The target is the HicB-like antitoxin domain of a bacterial toxin-antitoxin protein.

Target sequence: MQRFAYPVTFAADEVDGGFVVTCRDLPEAITQGDTLEDALEAAEGALEAAIEMRIEDGLEIPLPSKARKGEHLASLPVGSAMKAAVYLAMKEQGLSKSDLARRMDLDEKEARRILDPKHSTKVPTLERALHVLGKRVEVLVV

The site combines a largely nonpolar stretch of strand and loop (Val20, Pro27, Ile30) with a helical patch carrying Met53, Arg54, Glu56 and Asp57. Asp13 and Asp16 form an acidic edge.

The starting binder was a three-helix minibinder of 63 residues: MSEEELEELYKELEEISVEFLQKQGLNKKQAEKRTKKFLKFYKKLPPKLVQTFIKDFKEYVKQ

Predicted structure:
């Protein structure tokens, strides 16, 4: 199961043209695009924004539903997916950002930046964070 | 959409957002504060998308 790939629906907008994108697992991830290709790209950005808001507010991130007939999978970009995975691992284990800082031998400011939606945390840092949280990262290219 | 219809729409969005956040464990003060940020984002979207979002979100929250 792909943890950060969500089924989305594209609905043609016959009045204004283009496509409206909706996601039943993350209703916040509503957007639109002029073509199906544009709408799918917008869906990935909308998912990213929706999940960033949930992380910022300390909210749960739902599991993806199985895609129904007519739905398409939209994936969270890999950097954002790794941030979400760090967030979920910390929430699962009841660990604070101070706990993360200690495990990574970082000061608290550096640890806080790892989950900051506005900070472009580098992949090696995210992998290290996941490792100190007892998680292993495997990459599958499909 | 009239200015009055837009105000009703955003009031509806505010109410459902506070309800959602309270169900997630935030107290009323926290929920209201977070909702202000949420509204800023959705006020930039076409009202038609906001209407669709509110309809879907109400169903989502009540489950």

Its first helix rested on target Leu59, its second faced the helical patch, and its third ran along the nonpolar stretch. All structures and binding effects described here were computed, and none was measured in an experiment.

## Step 1: K37N+F38L+K48Y

The binder bearing K37N+F38L+K48Y was predicted to stick to the target worse than the starting design. Binder Lys37 had formed a salt bridge with target Glu56, Phe38 had leaned on Met53, and Lys48 had paired with Asp13 and Asp16. Removing positive charges opposite acidic residues may have hurt, but the variant could not be placed reliably, and no single substitution could be blamed.

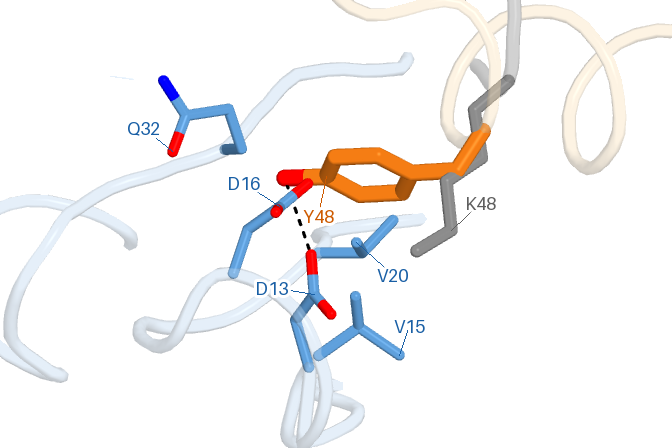
K48Y near target Asp13, Val15 and Asp16, with the old side chain gray, the new one orange and target residues blue. The close-ups each come from a single predicted structure, whose polar contacts are dashed; only those that persist from model to model count as bonds in the text.

## Step 2: E8K+F20Y+K48R

Checked in silico, E8K+F20Y+K48R looked like a downgrade from the start. Binder Glu8 had made no lasting contact, Phe20 had rested against target Leu59, and Lys48 had met the acidic edge. The variant's binding geometry was too uncertain to show why it fell behind.

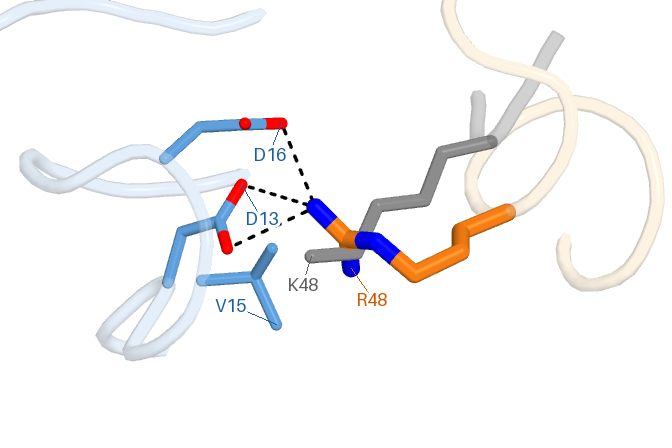
K48R beside target Asp13, Val15 and Asp16.

## Step 3: L49V

The computed outcome of L49V was a loss of binding, so the start remained the current lead. Binder Leu49 had nestled among target Val20, Ile30, Thr31 and Gln32. The shorter valine may have filled that space less well, although no trustworthy pose emerged to confirm it.

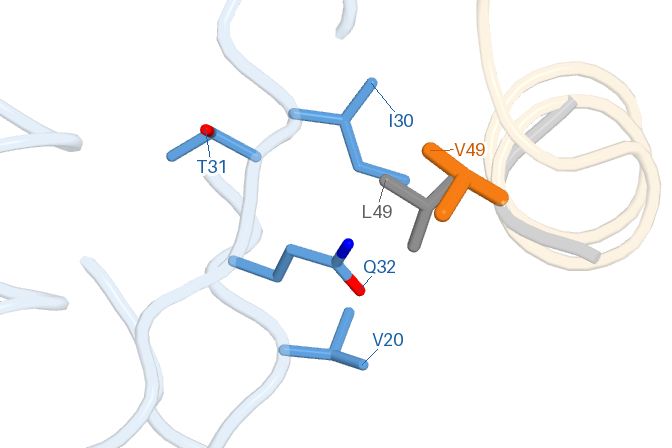
L49V laid onto the earlier design's pose, with target Val20, Ile30, Thr31 and Gln32.

## Step 4: Q24E+L49V

For the Q24E+L49V variant, predicted binding improved greatly, and it became the current lead. In the binder's first helix, Gln24 had lain against target Leu59, whereas Glu24 formed a salt bridge with Arg54. Val49 kept only the Val20 and Ile30 contacts. Elsewhere, binder Phe20 moved from target Leu59 to Pro27 and Glu28, binder Leu26 reached Asp57, and binder Lys37 lost its bridge to Glu56.

Since L49V alone had been unfavorable, the gain pointed to Q24E. Pairing with a basic residue in an otherwise acidic site plausibly helped fix the binder's orientation.

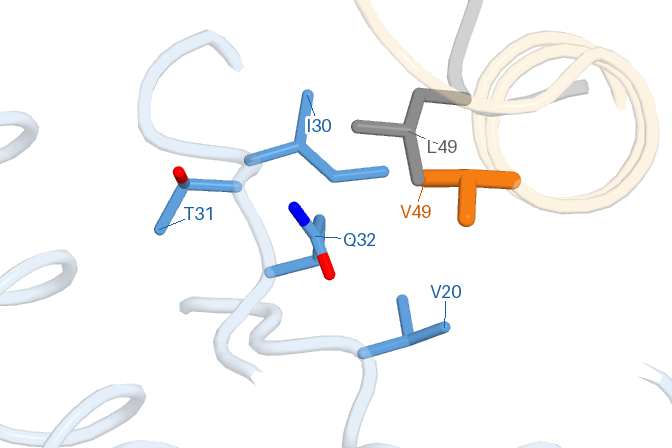
L49V among target Val20, Ile30, Thr31 and Gln32.

## Step 5: E24K+L45K+F57Y

The binder bearing E24K+L45K+F57Y was predicted to hold on far worse than the current lead. Binder Glu24 had paired with target Arg54, loop residue Leu45 had touched Thr31, and Phe57 had covered Pro27 and Glu28. Repulsion between Lys24 and Arg54 was a reasonable suspect, but the combined substitutions and the lack of a dependable pose left the cause open.

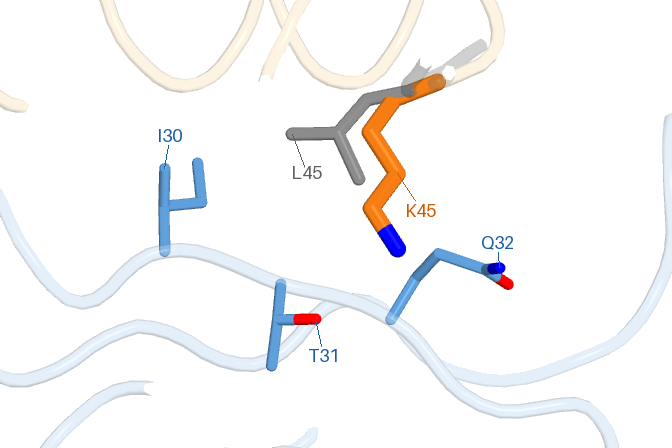
L45K superimposed on the earlier design's pose, near target Ile30, Thr31 and Gln32.

## Step 6: V49Y

In silico, V49Y looked like a wash. Binder Val49 had touched target Val20 and Ile30, while tyrosine contacted Asp13, Val20 and Gln32 and hydrogen-bonded to Asp13. The new interactions may simply have offset the loss of Ile30. Valine stayed.

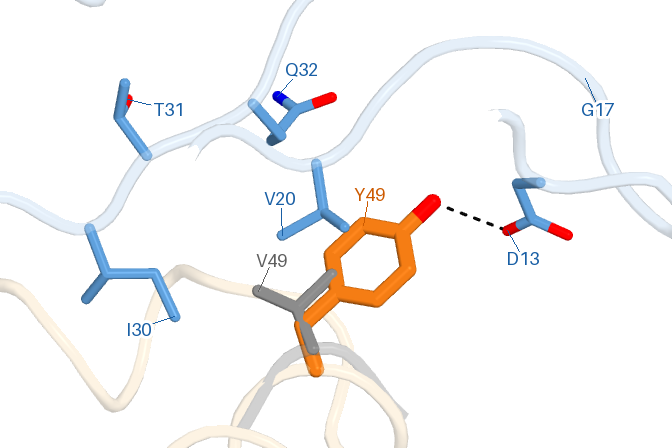
V49Y with target Asp13, Val20, Ile30 and Gln32.

## Step 7: F20Y+K37Y+Y42F

The modelled outcome of F20Y+K37Y+Y42F was a large loss of binding. Binder Phe20 had sat on target Pro27 and Glu28, but Tyr20 only grazed Arg54. Binder Phe42 touched Ile30, yet lacked the hydroxyl through which Tyr42 had bonded to the Glu28 backbone. Tyr37 removed a like-charge approach to target Lys118 and found no steady partner. A loosened grip around Glu28 could explain the loss, though no substitution was tested alone.

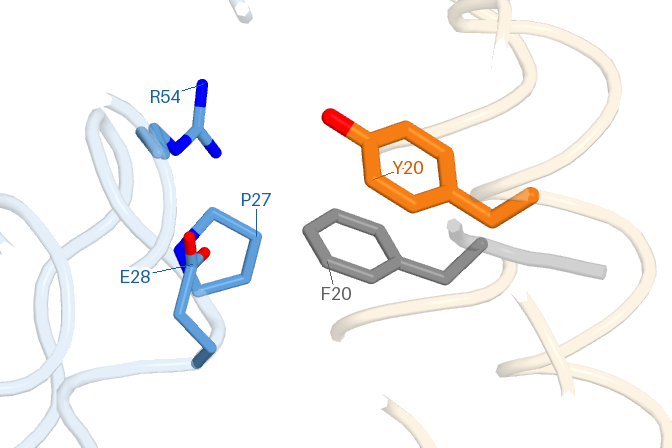
F20Y near target Pro27, Glu28 and Arg54.

## Step 8: F57L

For the F57L variant, computed binding improved sharply, making it the current lead. In the binder's third helix, Phe57 had lain across target Pro27 and Glu28, while leucine merely brushed Pro27. The contacts did not explain the gain. One possibility was relief of crowding with binder Phe53, a helical turn away.

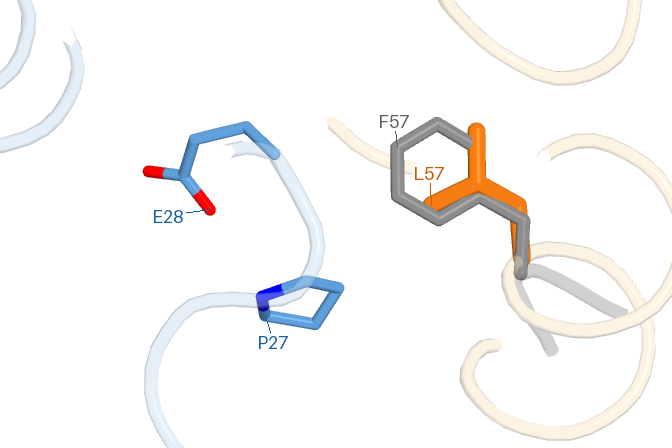
F57L beside target Pro27 and Glu28.

## Step 9: F53L+D56N+L57F

The binder bearing F53L+D56N+L57F was expected to stick better than the current lead, and all three substitutions were carried forward. Binder Leu53 kept the old phenylalanine's contact with target Ile30 but gave up Glu28, and the restored Phe57 again covered Pro27 and Glu28. Binder position 56 only skimmed Thr22, before and after.

Together with step 8, this suggested that one aromatic ring fitted better than two across positions 53 and 57. Removing a negative charge near an acidic surface may also have contributed.

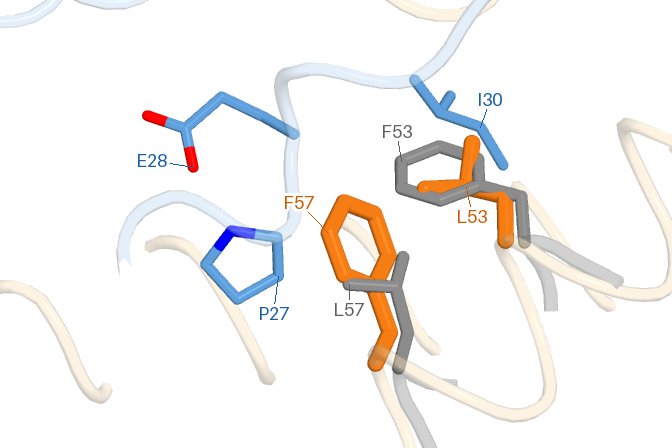
F53L and L57F against target Pro27, Glu28 and Ile30.

## Step 10: L21G

On computation, L21G looked like a downgrade. Binder Leu21 had pressed against target Met53, a contact that glycine could not maintain. Binder Arg34 also swapped its bridge with Glu56 for one with Glu28, coming close to the positive Arg54. Lost nonpolar contact and a more flexible first helix were both plausible costs.

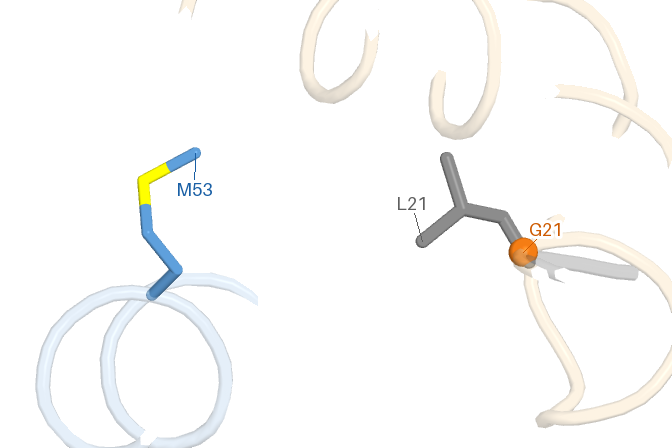
L21G next to target Met53.

## Step 11: R34N

The predicted result of R34N was weaker binding. From the binder's second helix, Arg34 had lain along target Met53 and formed salt bridges with Glu56 and Asp57. Asparagine still touched Met53 and hydrogen-bonded to Asp57, but a short, neutral amide apparently could not replace the charge pairing.

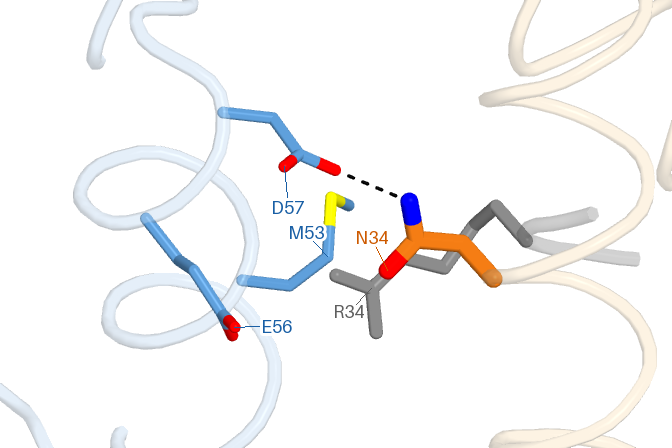
R34N facing target Met53, Glu56 and Asp57.

## Step 12: R34H

For the R34H variant, modelled binding deteriorated. Histidine contacted target Met53 and hydrogen-bonded to Asp57, but made neither of arginine's salt bridges. Binder Lys37 picked up Glu56, seemingly without making up the difference. This again suggested that position 34 benefited from reach and a full positive charge.

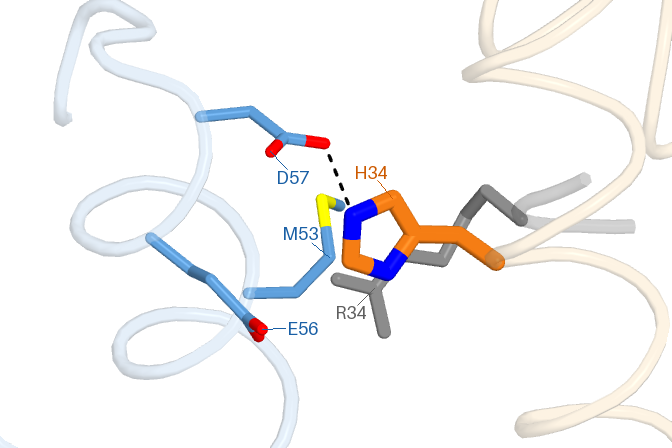
R34H facing target Met53, Glu56 and Asp57.

## Step 13: P46Y

The binder bearing P46Y was predicted to stick about as well as the current lead. In the loop before the binder's third helix, Pro46 had rested on target Gln32. Tyrosine kept that contact and added a backbone hydrogen bond, perhaps at the price of proline's rigidity. Proline was retained.

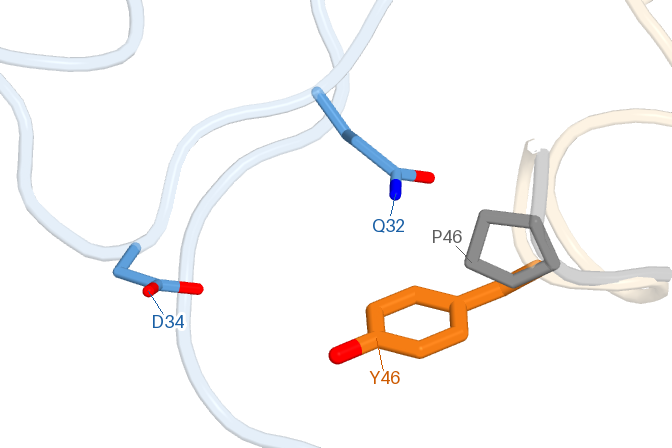
P46Y near target Gln32 and Asp34.

## Step 14: K48L

Checked computationally, K48L came out about even and was not adopted. Binder Lys48 had bridged target Asp13 and Asp16, whereas leucine just leaned on Asp13. Salt bridges exposed to water often contribute little net energy, which may have been the case here.

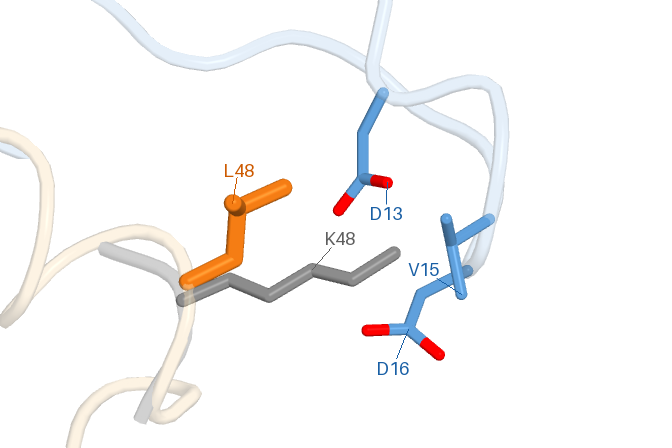
K48L beside target Asp13, Val15 and Asp16.

## Step 15: K48T

The computed outcome of K48T was no real change in binding, so lysine stayed. Threonine replaced the salt bridges with hydrogen bonds to the same target aspartates and also touched Val15. A positive charge at binder position 48 thus appeared dispensable in this design.

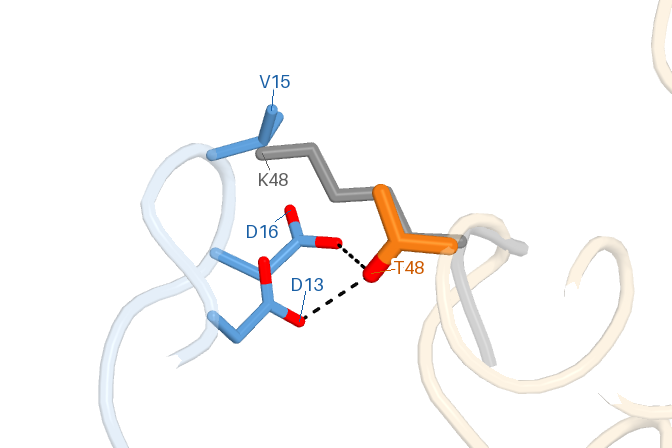
K48T beside target Asp13, Val15 and Asp16.

## Step 16: E24S+R34L+P46F

For the E24S+R34L+P46F variant, predicted binding fell steeply. Binder Ser24 still touched target Leu59, and Leu34 still touched Met53, but their positions' bridges to Arg54, Glu56 and Asp57 were gone. Phe46 engaged Gln32 much as the tolerated Tyr46 had, making the lost charge pairs the likelier cause, though their shares could not be separated.

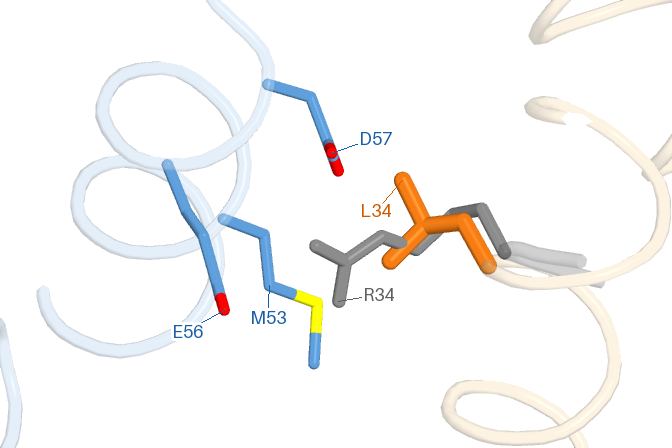
R34L with target Met53, Glu56 and Asp57.

## Step 17: K11E+Q51E

The binder bearing K11E+Q51E was expected to bind about as well as the current lead, which was kept. Neither position 11 in the binder's first helix nor position 51 in its third had a steady target contact before or after, presumably why the added negative charge mattered little.

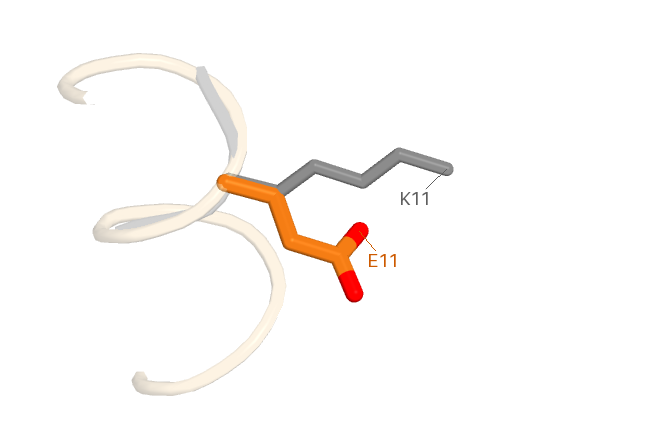
K11E, with no target residue close enough to be drawn.

## What this target wants from a binder

The best design overall came from step 9 and was predicted to bind far better than the start, with a confidently modelled interface. It carried Q24E+L49V+F53L+D56N.

Final sequence: MSEEELEELYKELEEISVEFLQKEGLNKKQAEKRTKKFLKFYKKLPPKVVQTLIKNFKEYVKQ

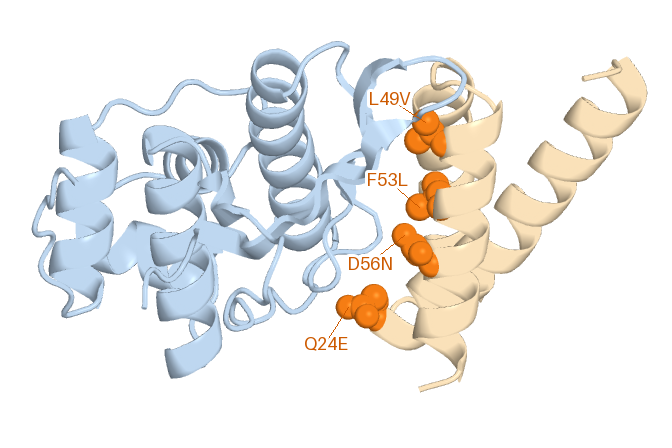
The whole final complex, with the target pale blue, the binder pale orange and side chains that differ from the start as orange spheres.

The predictions favored complementary charges at the helical patch: glutamate at binder position 24 for target Arg54, and arginine at 34 for Glu56 and Asp57. Beside these, they favored nonpolar cover for target Met53, supplied by binder Leu21 along with Phe38.

Along the nonpolar stretch, the preferred design placed binder Phe20 and Phe57 over target Pro27 and Glu28, set Val49 and Leu53 against Ile30, and bonded Tyr42 to the Glu28 backbone. Support for these choices came largely from combined substitutions. Binder positions 11, 46, 48 and 51 tolerated changes in the final design, and position 49 had earlier accepted tyrosine.

The predictions argued against removing or reversing the charge at 24, putting a shorter neutral residue at 34, and using glycine at 21. More tentatively, they disfavored disturbing Phe20 and Tyr42 together, or keeping phenylalanine at both 53 and 57.